The target is a GDSL-like protein from Peptoniphilus, or possibly one domain of it. Its binding site is a patch of loops and helices where aromatic side chains lie among glycines and polar residues.

Target sequence: MIINAFGDSVVAGFGVGRENSFVNIDRKDIIINNFGINGTTSLDVLNLINRVDFKDTFLLYVGINDFLSEISFYDVEKNIERIADSITGRCSKIVLCTPHFLSSDATYGWCNSSIFLSVNRKLELYQEFLVNLARCREFNIINYYKILGNYKDYDSLFFDGIHPTISTHKIMREELKKVVL

The starting design is a 66-residue minibinder with three helices: DEDERERRRIQARIDQLEDMLAEDDDDDGDDDDNAEELASLIALLEQLAKNPGSEALQRRLRRLFV

Structure prediction before any mutation:
Amino acid sequence: MIINAFGDSVVAGFGVGRENSFVNIDRKDIIINNFGINGTTSLDVLNLINRVDFKDTFLLYVGINDFLSEISFYDVEKNIERIADSITGRCSKIVLCTPHFLSSDATYGWCNSSIFLSVNRKLELYQEFLVNLARCREFNIINYYKILGNYKDYDSLFFDGIHPTISTHKIMREELKKVVL
Amino acid sequence: DEDERERRRIQARIDQLEDMLAEDDDDDGDDDDNAEELASLIALLEQLAKNPGSEALQRRLRRLFV
Repeated sequence: MIINAFGDSVVAGFGVGRENSFVNIDRKDIIINNFGINGTTSLDVLNLINRVDFKDTFLLYVGINDFLSEISFYDVEKNIERIADSITGRCSKIVLCTPHFLSSDATYGWCNSSIFLSVNRKLELYQEFLVNLARCREFNIINYYKILGNYKDYDSLFFDGIHPTISTHKIMREELKKVVL
Repeated sequence: DEDERERRRIQARIDQLEDMLAEDDDDDGDDDDNAEELASLIALLEQLAKNPGSEALQRRLRRLFV
């Protein structure tokens, strides 16, 4: 099985090392192509998938940078639908991930309170959009927004309000295994 | 004042990241890239602490690290 993972710093494993990213499953029968790039938006993913040859499984974890950059919800929806159109027929398995919402610690250097509130409202709507898209297109979905959001101490899941800790990456990896194994 | 409160928040983030960077010194592998990335983040946060309201620095920080 080949898993081609596209997304931002969460996929890249910022702060914990690329080898410790949640997408990196350590099994002999699984090859991981980690295409995570810090700062990546949905449009960046769309452009990248048109330049890279890949097959088998497509995984997407993107959207936080779109909303931090104040890209409209409508434009993000269109970008995701264009990604879905581009990968349909190329890949035998498609896994959409809903991004987690920001911890309030994100206001310590990443964004102000106004941006923080706006981004989190958009991320809530975005997880609903992705769930509905996955249902309509018969894609696989991992609702990390809700899975991580159910933890009692949400702020402890992230070391800076945005980036998951190494233990949070392990939690996310176990959820990914349930879908791909 | 409000600028000083914001500077303290940014400094708390810097201190946390410095602790994370110190924990990597016992690693046996190719962690130079991770340590270098964290050090770069710390350097830009130090610039932000000198100008806590800078939206331009915040956008640059997000582009490079988020």

Nothing here rests on a binding measurement; every structure and effect is predicted.

At the outset, binder helix 1 lies along the target's Tyr108, Phe159 and Asp160, and helix 2 crosses its Phe14 and Trp110. Helix 3 also meets those two rings, then places the binder's terminal Val66 beside target Ser9 and His163. Each round is compared with the reference, the best design so far.

Round 1 combines R9L and V66S, and the predicted outcome is a large loss of binding. In the reference, binder Arg9 rests on target Tyr108, while Val66 sits against target Asn65, Trp110, Ile162 and His163, its backbone hydrogen-bonded to Ser9 and Asn65. The variant cannot be placed reliably on the target, and the two mutations cannot be judged separately.

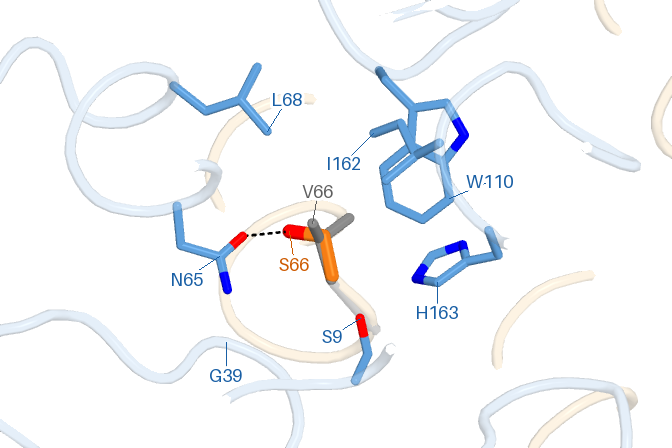
V66S, with the old side chain gray, the new one orange, and target residues including Ser9, Trp110 and His163 blue. Dashes in these pictures mark polar contacts in a single prediction; the discussion ignores those that don't recur across predictions.

In round 2, V66Y appears to leave the modelled binder far worse at binding. Again no dependable binding mode emerges. Valine fits among the target's Trp110, Ile162 and His163, and a tyrosine ring is probably too bulky for that niche.

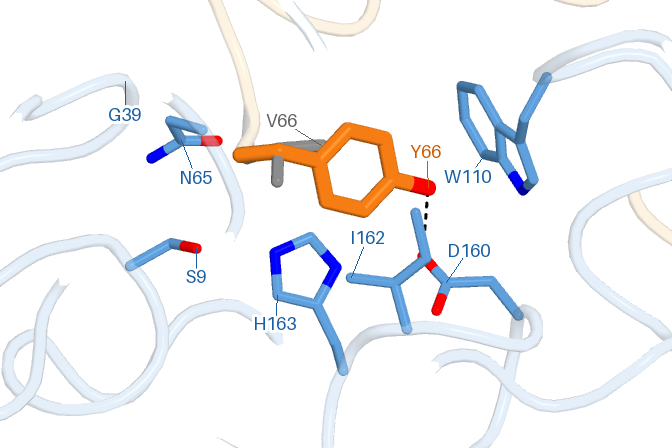
V66Y among target Ser9, Asn65, Trp110, Ile162 and His163.

Round 3 brings E37K and L45A, and the predicted grip loosens sharply. On helix 2, binder Glu37 leans on target Phe14 and hydrogen-bonds to Asn38, whereas Leu45 only grazes target Gly109. Lysine could not accept a hydrogen bond as glutamate does, but with paired mutations and an uncertain placement, that explanation is a guess.

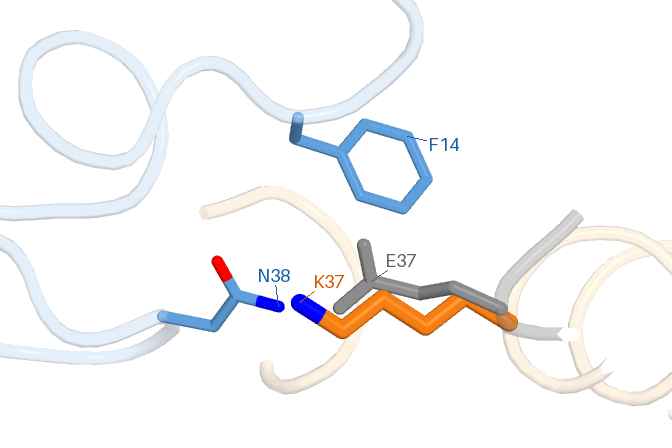
E37K beside target Phe14 and Asn38, with the variant laid onto the reference's pose.

For L17M and L41M, in round 4, the computed outcome is no real change in binding. The methionines take over the leucines' partners: target Phe159 for position 17, and Phe14 and Trp110 for position 41. Binder Met20 also reaches target Gly15. One medium-sized hydrophobic chain seems to serve these rings about as well as another, and the starting design remains the reference.

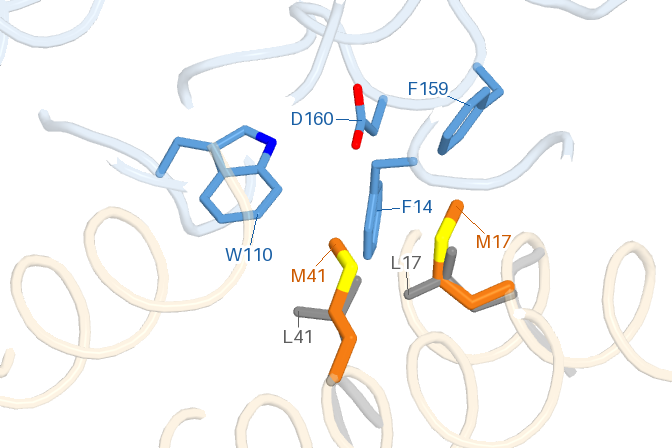
L17M and L41M with target Phe14, Trp110, Phe159 and Asp160.

In round 5, R13F appears to make the binder better at binding in the model. Arg13, on binder helix 1, hydrogen-bonds to the backbone of target Asp105 and Asp160 and lies against Tyr108 and Asp160. Phenylalanine gives up those bonds, stays against Asp160 and settles onto target Gly109 and Trp110, while binder Met20 picks up target Gly15. A flat ring covering a glycine and a tryptophan plausibly repays more than polar bonds that compete with water. This variant becomes the reference.

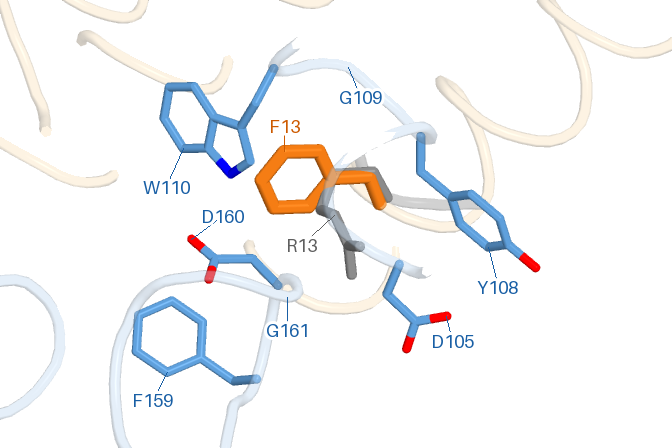
R13F with target Asp105, Tyr108, Gly109, Trp110 and Asp160.

Round 6 adds Q58K and V66A, and the modelled grip becomes much looser. Binder Gln58, on helix 3, lies against target Trp110 and Cys111, but the lysine here only brushes Gly109. Binder Ala66 keeps the backbone hydrogen bonds and touches target Trp110, yet no longer packs against Asn65, Ile162 or His163. Both positions lose contact, so this round alone cannot divide the blame.

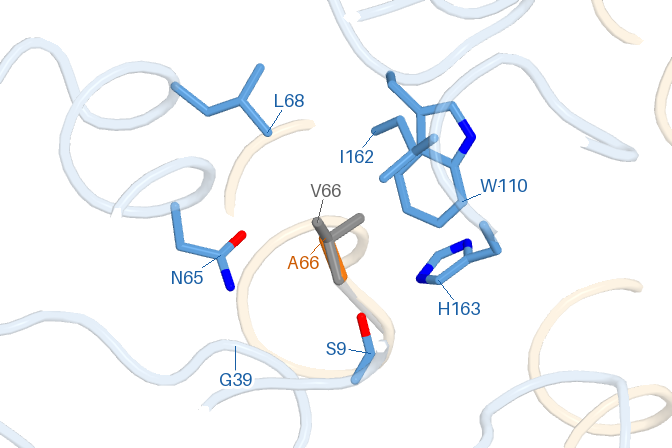
V66A with target Ser9, Asn65, Trp110, Ile162 and His163.

The predicted outcome of L48N, in round 7, is a large loss of binding. Leu48, on binder helix 2, covers target Gly109, whereas asparagine finds no lasting partner, and binder Leu17 also comes off target Phe159. Glycine leaves its backbone open to close packing, which a shorter, polar side chain probably exploits poorly.

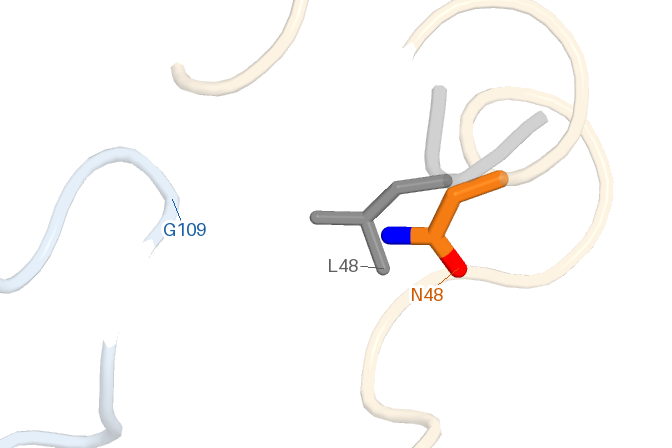
L48N next to target Gly109.

In round 8, L38Q and F65L appear to leave the modelled binder much worse at binding. Binder Leu38 touches target Phe14, and glutamine lets go. Binder Leu65 retains the phenylalanine's contacts with target Phe14 and Trp110 and its backbone bond to His163. Elsewhere, binder Leu17 moves from target Phe159 to Phe14 and Trp110, binder Phe13 leaves target Asp160, and binder Asn34 loses its bond to target Gly15. Less hydrophobic bulk around Phe14 may let the helices shift.

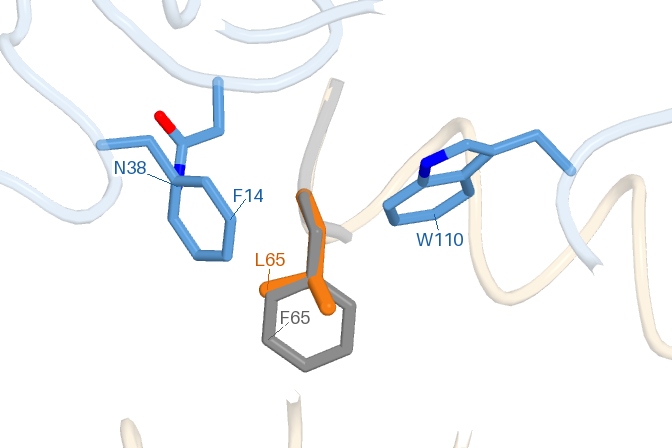
F65L with target Phe14, Asn38 and Trp110.

Round 9 pairs R62Y with L64H on helix 3, and the computed grip weakens greatly. Local contacts do not explain it: binder Tyr62 meets target Leu68 and Trp110 as arginine does, and position 64 keeps its backbone bond to target Asn38. The cost may lie on binder helix 1, where Phe13, Leu17 and Met20 part from target Asp160, Phe159 and Gly15 respectively, despite new hydrogen bonds elsewhere.

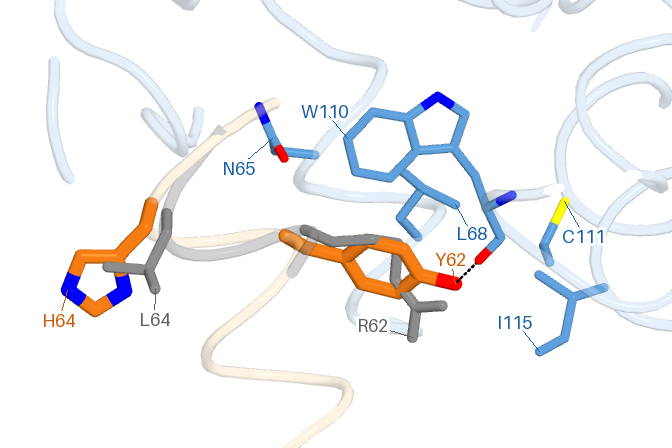
R62Y and L64H with target Asn65, Leu68, Trp110 and Cys111.

With F13M and L48W, in round 10, the expected outcome is a steep loss of binding. Binder Met13 still reaches target Gly109, Trp110 and Asp160, and binder Trp48 still covers Gly109. Unchanged partners offer no explanation, though either new shape could fit them less well.

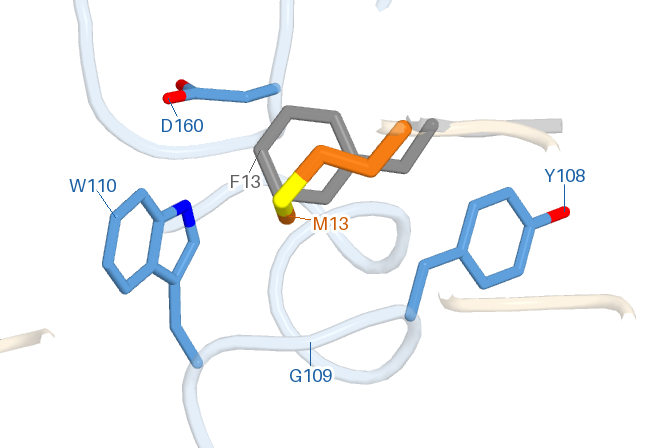
F13M with target Tyr108, Gly109, Trp110 and Asp160.

In round 11, N34L and L41F appear to make the binder far worse at binding in the model. Binder Asn34 nestles against target Gly15 and Gly17 and hydrogen-bonds to the Gly15 backbone. A leucine side chain cannot make that bond, and merely skims target Val16 and Gly17. Binder Phe41 keeps target Phe14 and Trp110, but binder Phe13 loses Trp110. The missing bond, crowding by the new ring, or both could be responsible.

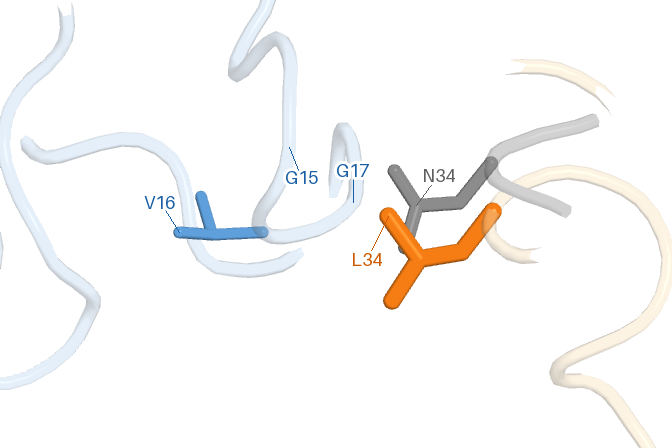
N34L along target Gly15, Val16 and Gly17.

Round 12 tries E55L and V66L, and the predicted grip slackens markedly. Binder Glu55 has only a glancing contact with target Asn112, which leucine drops. Binder Leu66 keeps the backbone bonds but stops packing against target Asn65, while binder Gln58 and Arg62 lose their packing with target Cys111 and Trp110 respectively. A longer terminal side chain may unseat helix 3, although E55L could contribute.

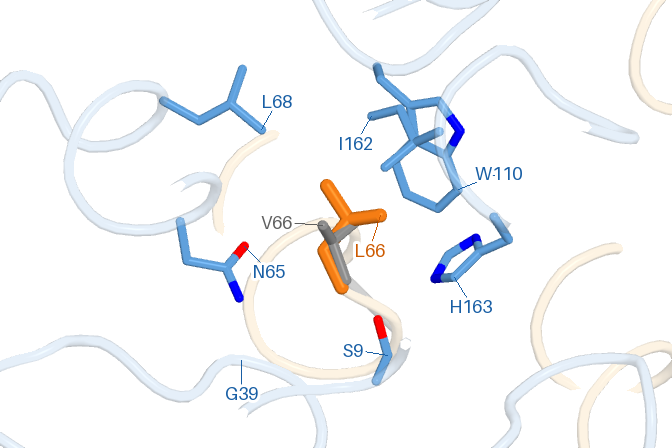
V66L among target Ser9, Asn65, Trp110, Ile162 and His163.

The computed outcome of M20Q and L64R, in round 13, is a large loss of binding. Binder Met20 lies on target Gly15 and Phe159, and glutamine trades that packing for a hydrogen bond to the Gly15 backbone. Binder Arg64 preserves the backbone bond to target Asn38. Uncovering Phe159 may be costly, as may putting a charge in place of leucine.

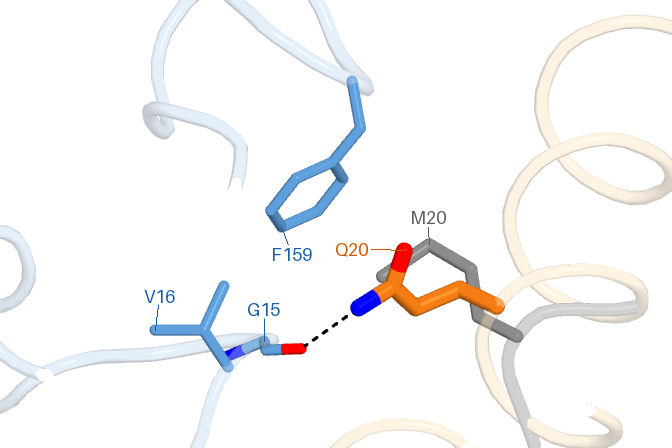
M20Q with target Gly15, Val16 and Phe159.

In round 14, R9K and Q58K appear to leave the modelled binder better at binding. Both lysines keep their predecessors' partners, target Tyr108 for position 9 and Trp110 and Cys111 for position 58, and binder Ala12 now meets Tyr108 too. Lysine's slender chain and positive charge can suit aromatic neighbours, but neither mutation can be credited alone. Both join R13F in the new reference.

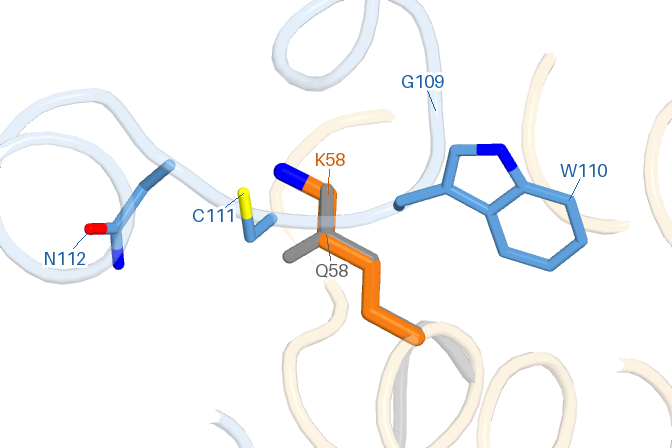
Q58K with target Gly109, Trp110, Cys111 and Asn112.

Round 15 makes V66A alone, and the predicted grip loosens greatly. The backbone bonds to target Ser9 and Asn65 survive, but valine's packing against Asn65, Trp110, Ile162 and His163 disappears. Those bonds seem insufficient without a side chain that fills the niche, which also makes V66A the likely culprit in round 6.

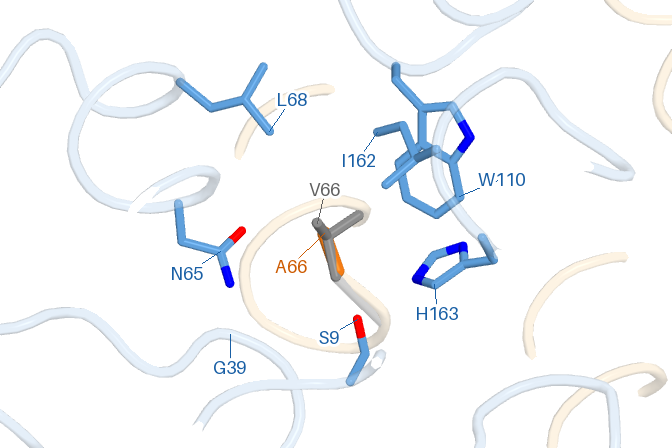
V66A beside target Ser9, Asn65, Trp110, Ile162 and His163.

The best design is the reference from round 14, carrying R9K, R13F and Q58K, and it is predicted to bind far better than the start.

Its sequence: DEDERERRKIQAFIDQLEDMLAEDDDDDGDDDDNAEELASLIALLEQLAKNPGSEALKRRLRRLFV

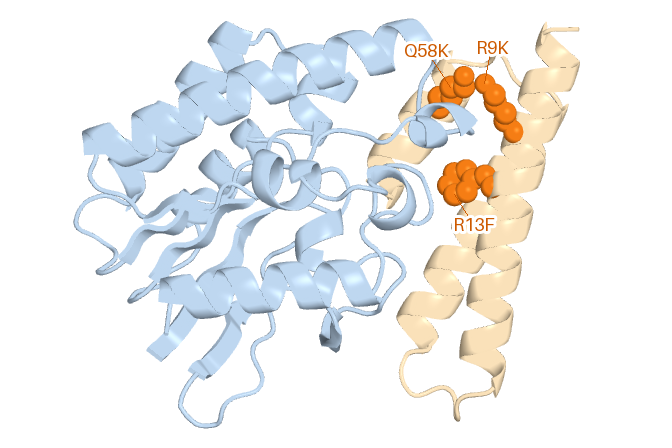
The whole final complex, with the target pale blue, the binder pale orange, and the side chains changed by R9K, R13F and Q58K as orange spheres.

The predictions favor a binder that covers the target's Phe14, Tyr108, Trp110 and Phe159, and the nearby glycines, with closely fitted side chains. The clearest preferences, each tested alone, are phenylalanine at binder position 13 over target Gly109 and Trp110, leucine at 48 on Gly109, and valine at 66, with its backbone bonded to target Ser9 and Asn65. Lysines at binder positions 9 and 58 are favored as a pair, while 17 and 41 accept leucine or methionine.

Paired mutations argue more tentatively for keeping the binder's hydrophobic Met20, Leu38, Leu64 and Phe65, and its hydrogen-bonding Asn34, Glu37 and Arg62. What the predictions disfavor is shrinking or enlarging the terminal valine, and putting polar amides where hydrophobic side chains cover the target.